Interviewer: The binder covers a patch of strands and loops on the large ribosomal subunit protein bL21, from a Peregrinibacteria bacterium.

The target sequence is: MIEFAGLKFKEFIMYAIIEDGAHQYKIEKGEILCLESKDIEEGKKFEIKQVLLVMDDKKTEIGAPFVSYTVELKVLRHFRGDKLRIFKKKAKKRYERVQGHRQNYTEVEVLSIKASK

The starting antibody Fv is: VH: QVQLQESGPGLVKPSETLSLTCTVSGYPPGTILIIGWIRQPPGKGLEWIGSIVYAGIPVYNPSLKTRVTISVDTSKNQFSLKLSSVTAADTAVYYCARVLLTPSSPNLLHISGFDIWGQGTMVTVSS VL: QSALTQPPSASGSPGQSVTISCTGTSSDVGDFDDVSWYQQHPGKAPKLMIYEVSKRPSGVPDRFSGSKSGNTASLTVSGLQAEDEADYYCSSYLEGNTWVFGGGTKLTVL

Here is the predicted structure of the unmutated complex.
């Protein structure tokens, strides 16, 4: 809440929920989070417009499917996560085989959450 | 179809923490879900405690804000209510309820009240 | 200490109409269409009867209607029936993403 000379101004975006691929992420300005791999160089910025909702200090805007907001992000680094264990059984007297699957991730910083236009 | 069920201890001692769970079933994946907690002392009216968007951050009734924590475990579709430092005044039926979202404009949904309620669970605060 | 004021009781005979008021401020009621109404029978959870001031959920009879004038929302129950005897609560979704309930009205069918 922002107050000025006895007046109250409620203009503060607390967070948004974005959709990226098959996942939903709660994000706030300045937050650092990991997304599925992006083909974008470290240090570069990009935008996400698949914003499902924006929570502010007024009344929440909820998209059908997306609100008219844009999230600006900055790529910090790319990395690989831990291997996933894939458990398979073949025939009744078979060995158990562990298959590794490494996911590629992109760490990003949320720079802004702003109304589009 | 969406169903809600509250669970937790029916008796809590003064000064301890009241802890309840709301389990949501039949929820369509990929939709926005908002759950509120509402309580009703015996013979009295309804009081909103707080609400939370699934995967989001809770909002609390200012009168309870210092004692309440609402959270969600997304792996179990379970919403939790914790109310600390309870007294006899916290004796009530506790409900969880889903917020109804309805179309309002081309790309927006309107928040429209609580359309699906759990059955409620009585919590008594007593020595 | 609800921000929404309802009469503590109301009554009517079968077949009549009864109106229950819900008065708040411009920020609670007047400026937005975010008032909802709930019916609660003894020992039961509340049931949503009206949302967005005047809209009915599926399954709610059209003899339940809602309206608003200034800072007062109203629930009208026409063609009053015995099963309408219950407690009725108004509620509003407010700026700050909070909710408030009225104090409730006990409706008696005479």
């Amino acid at each position: 809440m922002i107050e000025f000379a006895g007046l109250k101004f409620k203009e503060f975006i607390m967070y948004a929920i974005i959709e990226d691929g098959a996942h939903q992420y709660k994000i706030e300005k300045g937050e650092i989070l990991c997304l599925e791999s992006k083909d974008i160089e470290e240090g570069k910025k990009f935008e996400i417009k698949q914003v499902l909702l924006v929570m502010d200090d007024k009344k929440t805007e909820i998209g059908a499917p997306f609100v008219s907001y844009t999230v600006e992000l900055k790529v910090l680094r790319h990395f690989r996560g831990d291997k996933l264990r894939i458990f398979k059984k073949k025939a009744k007297k078979r060995y158990e085989r562990v298959q590794g699957h490494r996911q590629n991730y992109t760490e990003v910083e949320v720079l802004s959450i702003k109304a589009s236009k | 179809q969406v169903q809600l069920q509250e669970s937790g201890p029916g008796l809590v001692k003064p000064s301890e923490t009241l802890s309840l769970t709301c389990t949501v079933s039949g929820y369509p994946p990929g939709t926005i879900l908002i759950i509120g907690w509402i309580r009703q002392p015996p013979g009295k009216g309804l009081e909103w405690i707080g609400s939370i968007v699934y995967a989001g951050i809770p909002v609390y009734n200012p009168s309870l804000k210092t004692r309440v924590t609402i959270s969600v475990d997304t792996s179990k579709n379970q919403f939790s209510l914790k109310l600390s430092s309870v007294t006899a005044a916290d004796t009530a039926v506790y409900y969880c309820a889903r917020v109804l979202l309805t179309p309002s404009s081309p790309n927006l949904l309107h928040i429209s009240g609580f359309d699906i309620w759990g059955q409620g669970t009585m919590v008594t605060v007593s020595s | 200490q609800s921000a929404l004021t309802q009469p503590p009781s109301a009554s009517g005979s079968p077949g009549q109409s009864v109106t229950i008021s819900c008065t708040g401020t411009s920020s609670d009621v007047g400026d937005f269409d975010d008032v909802s109404w709930y019916q609660q029978h003894p020992g039961k959870a509340p049931k949503l009867m009206i949302y967005e001031v005047s809209k009915r959920p599926s399954g709610v009879p059209d003899r339940f209607s809602g309206s608003k004038s200034g800072n007062t929302a109203s629930l009208t129950v026409s063609g009053l029936q015995a099963e309408d005897e219950a407690d009725y609560y108004c509620s509003s979704y407010l700026e700050g993403n909070t909710w408030v309930f009225g104090g409730g009205t006990k409706l008696t069918v005479l």

HC and LC denote its heavy and light chains, numbered sequentially along each. What does that patch offer?

Designer: The target's strands present Tyr15, Ile17, Leu52, Leu53 and Ile62, largely to HC, while its charged loop from Asp56 to Thr60 faces LC. All structures and binding effects here, however plausible, are computed rather than measured.

Interviewer: Does HC I57L + N107S give stronger predicted binding than the starting parent?

Designer: Yes, stronger binding is predicted, and this becomes the parent. In CDR-H2, Leu57 still rests against the target's Tyr15 and Lys26, though its backbone hydrogen bond to Tyr15 disappears. In CDR-H3, Ser107 keeps the backbone pairing with target Ala64. HC Thr31 gains a hydrogen bond to target Gln24, which may help, but neither replacement can be credited alone.

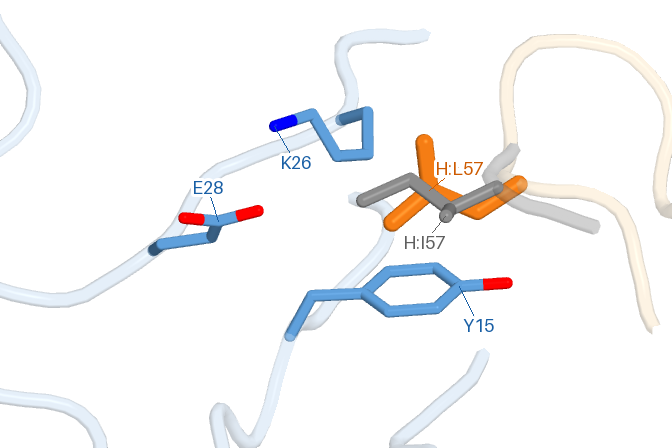
HC I57L near target Tyr15, Lys26 and Glu28, with the old side chain gray, the new orange and target residues blue. The close-ups each come from a single predicted structure, whose polar contacts are dashed; the text counts only contacts that most of the models share.

Interviewer: Is HC I32L + V53Q + L57V beneficial, detrimental or neutral?

Designer: Strongly detrimental in the prediction, with no reliable placement on the target. In the parent, CDR-H1's Ile32 nestles against the target's Ile17, Leu52, Leu53 and Ile62, and HC Val53 shares Ile17 and Leu53. Polar glutamine may suit that oily patch poorly, though reshaping HC Ile32 or shortening HC Leu57 could also matter.

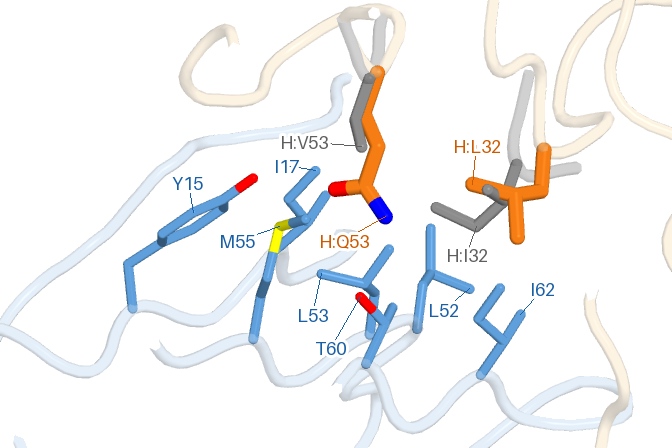
HC I32L + V53Q overlaid on the parent's pose, near target Ile17, Leu52, Leu53 and Ile62.

Interviewer: Gain, loss or no change from HC V53A + P106E + L108I?

Designer: A large predicted loss, and the binding position becomes uncertain. Alanine offers less surface to the target's Ile17 and Leu53. In CDR-H3, Pro106 and Leu108 only graze the target around Ala64, so their replacements might act through loop shape.

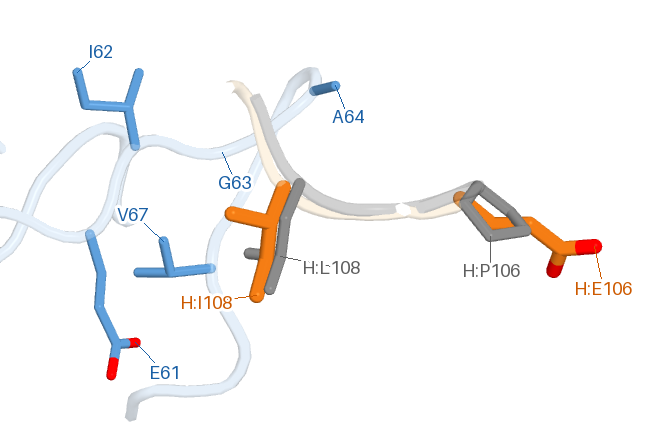
HC L108I + P106E near target Glu61, Ile62, Ala64 and Val67.

Interviewer: Does HC G30S + V53L + I111V strengthen binding?

Designer: No, predicted binding weakens sharply, without a dependable pose. HC Gly30 skims target Glu19 and Gln24, while HC Ile111 leans on target Ile62, which valine may reach less well. Larger, smaller and polar residues at HC 53 all accompany losses, suggesting a snug fit for valine, although none is tested alone.

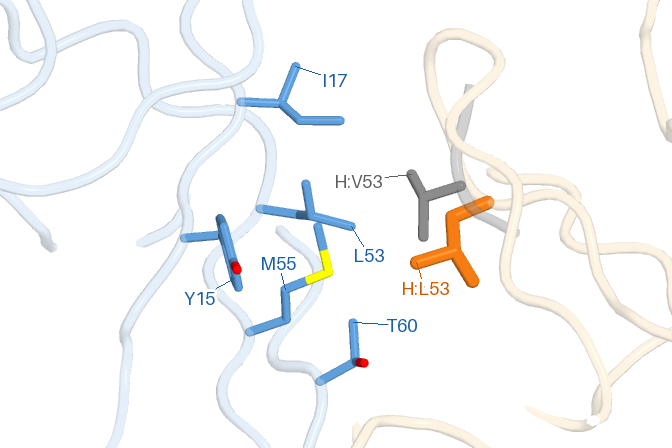
HC V53L near target Ile17, Leu53 and Met55.

Interviewer: Which label fits HC A55K with LC Y93F + N97K?

Designer: Heavily detrimental, by prediction, and no convincing complex forms. In CDR-L3, Asn97 lies against target Met55 and Lys59 and hydrogen bonds to Asp56 and Thr60. Lysine probably cannot reproduce that compact amide's bonds. LC Tyr93 also loses its hydroxyl near target Thr60, and HC 55 gains bulk and charge against target Gln24.

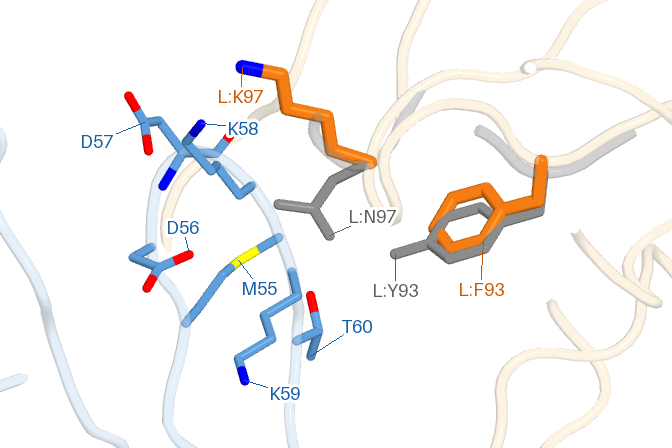
LC N97K + Y93F overlaid on the parent's pose, near target Met55, Asp56, Lys59 and Thr60.

Interviewer: Gain, loss or no change from HC S107R with LC E95S?

Designer: A predicted loss. HC Arg107 keeps the backbone bond to target Ala64, but LC Ser95 only brushes target Lys58, where glutamate lay against it. Removing negative charge beside a lysine may be costly. HC Leu57 also picks up target Ile17, while HC Thr31 loses its bond to Gln24.

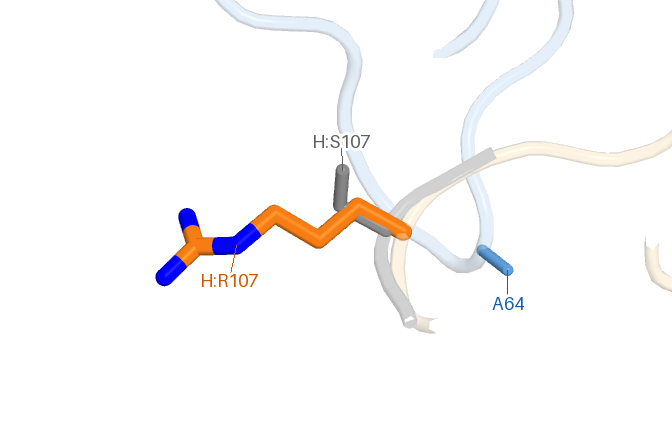
HC S107R beside target Ala64.

Interviewer: Does HC P103R + S107R bind more strongly than the parent?

Designer: No, predicted binding roughly matches it, so the parent stays. CDR-H3's Arg103 grazes target Ala64, where proline had no lasting contact, and Arg107 keeps the backbone pairing. HC Thr31 lets go of target Gln24, and HC Leu109 of Gly63. Arginine at 107 seems tolerated, hinting that LC E95S drives the previous round's loss.

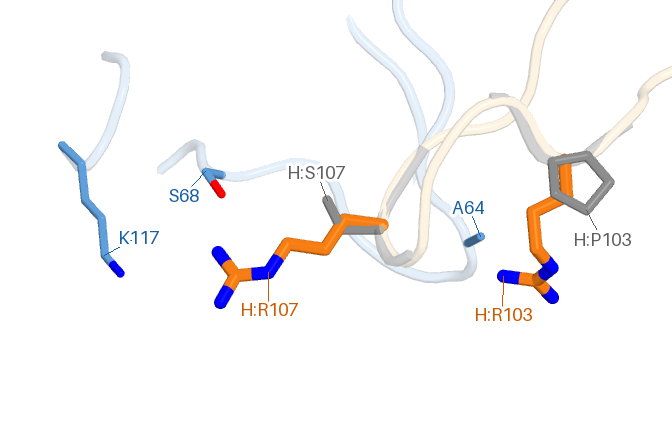
HC S107R + P103R near target Ala64, Ser68 and Lys117.

Interviewer: Beneficial, detrimental or neutral for HC G30A + L101D?

Designer: Severely detrimental as modelled, with no trustworthy pose. CDR-H3's Leu101 sits against target Ile62, and aspartate would put a charge on that nonpolar surface. HC Gly30, near target Gln24, may also need backbone freedom that alanine restricts.

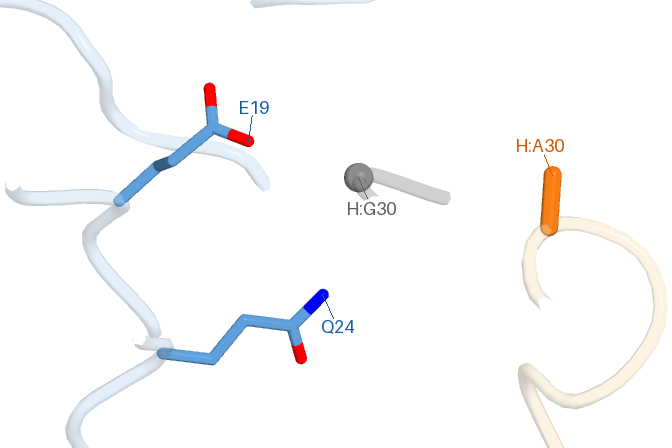
HC G30A overlaid on the parent's pose, near target Glu19 and Gln24.

Interviewer: Gain, loss or no change from HC I34V + L109V?

Designer: A large computed loss, leaving the docking unresolved. HC Ile34 only skims target Ile62, but CDR-H3's Leu109 pairs backbones with it and covers Ile62, Gly63 and Ala64. Shorter, differently branched valine may fit that spot poorly.

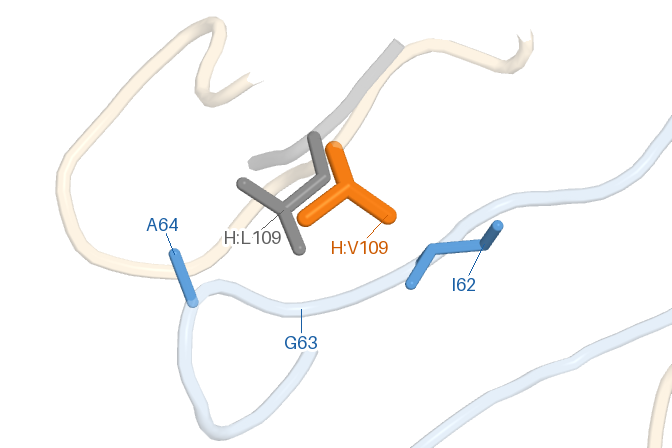
HC L109V overlaid on the parent's pose, near target Ile62, Gly63 and Ala64.

Interviewer: Does HC L109F alone strengthen binding?

Designer: No, predicted binding is much weaker, and the placement is unreliable. Phenylalanine is hydrophobic too, so the surface around target Ile62 and Ala64 seems to require leucine's particular shape.

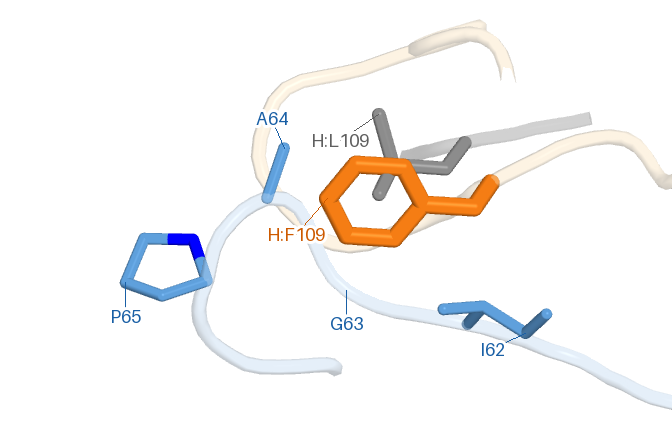
HC L109F overlaid on the parent's pose, near target Ile62, Gly63, Ala64 and Pro65.

Interviewer: Which label goes to LC G96I?

Designer: Strongly detrimental, the prediction says, with no settled complex. CDR-L3's Gly96 bonds backbone to backbone with target Lys58. A bulky, branched side chain probably crowds that close approach or disfavors the turn glycine permits.

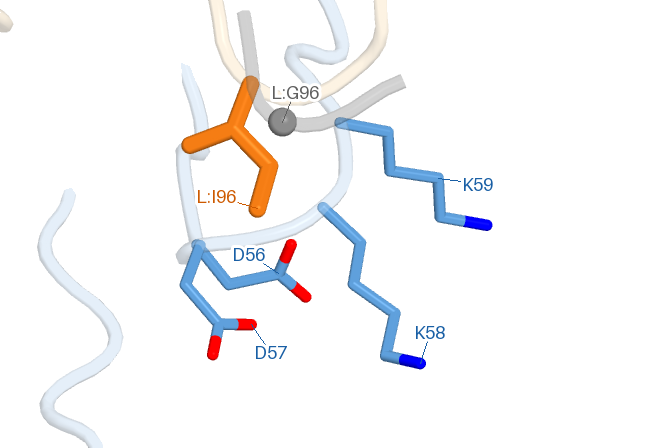
LC G96I overlaid on the parent's pose, near target Asp56, Asp57, Lys58 and Lys59.

Interviewer: Gain, loss or no change from HC Y54R + P103R + S107R?

Designer: A predicted gain, and all three carry forward. HC Arg103 again grazes target Ala64, and Arg107 keeps its backbone bond there. That pair was neutral on the same parent, so Y54R in CDR-H2 appears to make the difference. The contacts do not explain why: tyrosine brushed target Gln24, and arginine touches nothing consistently.

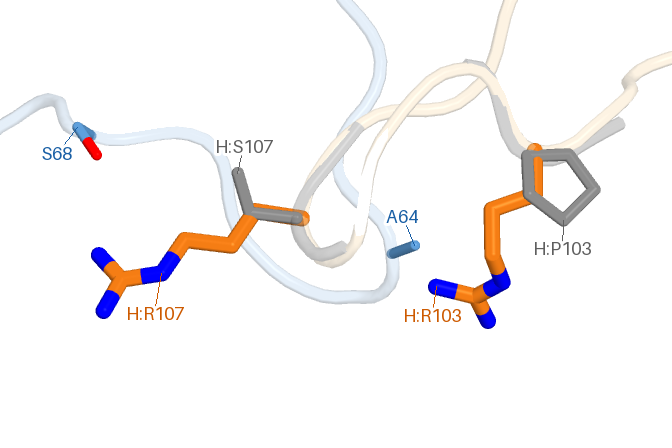
HC S107R + P103R near target Ala64 and Ser68.

Interviewer: Does HC I34V + L108I + L109M improve on this parent?

Designer: No, binding is predicted to weaken greatly. Yet HC Met109 keeps leucine's backbone bond to target Ile62 and its contacts with Ile62 and Ala64. HC Ile108 settles against target Val67, while HC Val34 loses a faint touch on Ile62. Those small shifts hardly explain the loss, though methionine's flexibility might contribute.

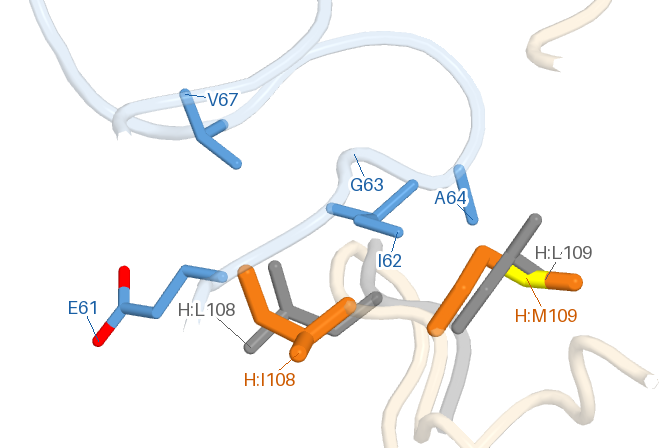
HC L109M + L108I near target Ile62, Ala64 and Val67.

Interviewer: Is HC T31P beneficial, detrimental or neutral?

Designer: Beneficial in the prediction, giving a new parent. Threonine only skimmed target Gln24, and proline makes no lasting contact, although HC Ile111 now reaches target Thr60. Proline may stiffen CDR-H1 in a useful shape beside HC Ile32.

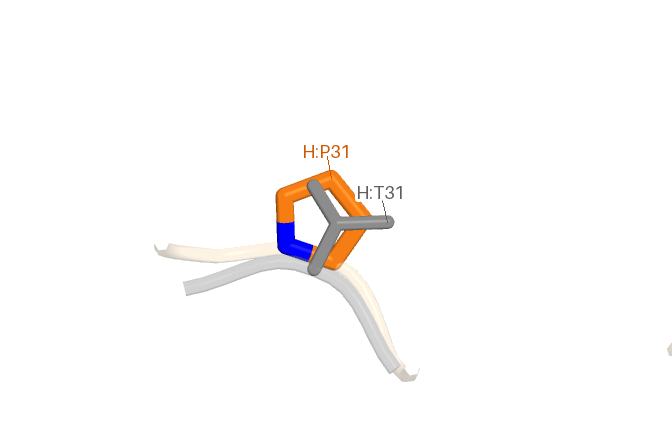
HC T31P, with no target residue close enough to be drawn.

Interviewer: Gain, loss or no change from HC R107T?

Designer: Essentially no predicted change, so arginine stays. Threonine gives up a hydrogen bond to target Ser68 but preserves the backbone pairing with Ala64, which asparagine, serine and arginine also make. The side chain appears secondary here.

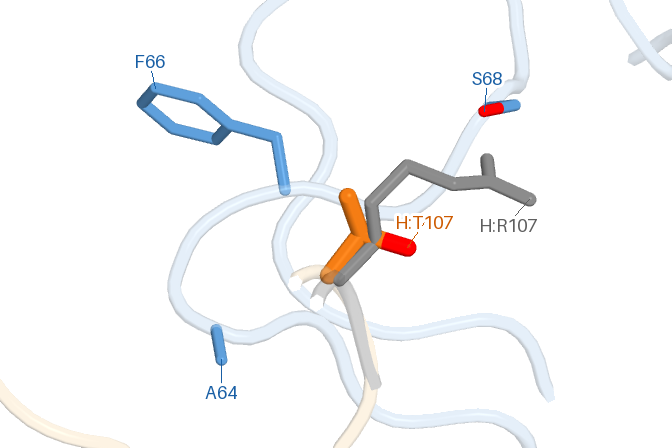
HC R107T near target Ala64, Phe66 and Ser68.

Interviewer: Which design comes out best overall?

Designer: The one carrying HC T31P + Y54R + I57L + P103R + N107R, with LC unchanged. Its modelled interface is confident, and its predicted binding is far better than the start's.

Its sequence is: VH: QVQLQESGPGLVKPSETLSLTCTVSGYPPGPILIIGWIRQPPGKGLEWIGSIVRAGLPVYNPSLKTRVTISVDTSKNQFSLKLSSVTAADTAVYYCARVLLTRSSPRLLHISGFDIWGQGTMVTVSS VL: QSALTQPPSASGSPGQSVTISCTGTSSDVGDFDDVSWYQQHPGKAPKLMIYEVSKRPSGVPDRFSGSKSGNTASLTVSGLQAEDEADYYCSSYLEGNTWVFGGGTKLTVL

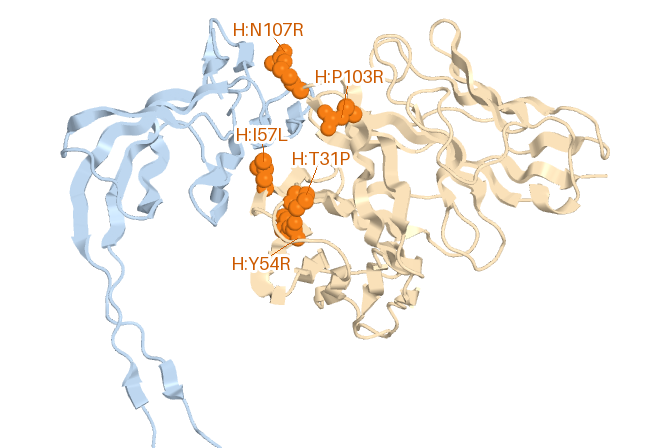
The final complex, target pale blue and binder pale orange, with side chains that differ from the start as orange spheres.

Interviewer: What does this target want from a binder?

Designer: The predictions favor closely fitted aliphatic side chains on its strands: HC Ile32 and Val53 around target Leu53, HC Leu57 on Tyr15 and Lys26, and HC Leu101, Leu109 and Ile111 around Ile62. On the target's charged loop, they favor LC Gly96 for backbone pairing, LC Asn97 and Tyr93 for hydrogen bonds, and acidic LC Asp34 and Glu95 beside Lys59 and Lys58.

They leave room for change at the margins, including HC 31, 54 and 107. They disfavor phenylalanine at HC 109 and isoleucine at LC 96, the two losses traced to single replacements. Less certainly, they advise against putting polar groups into the hydrophobic patch or resizing the side chains that fill it.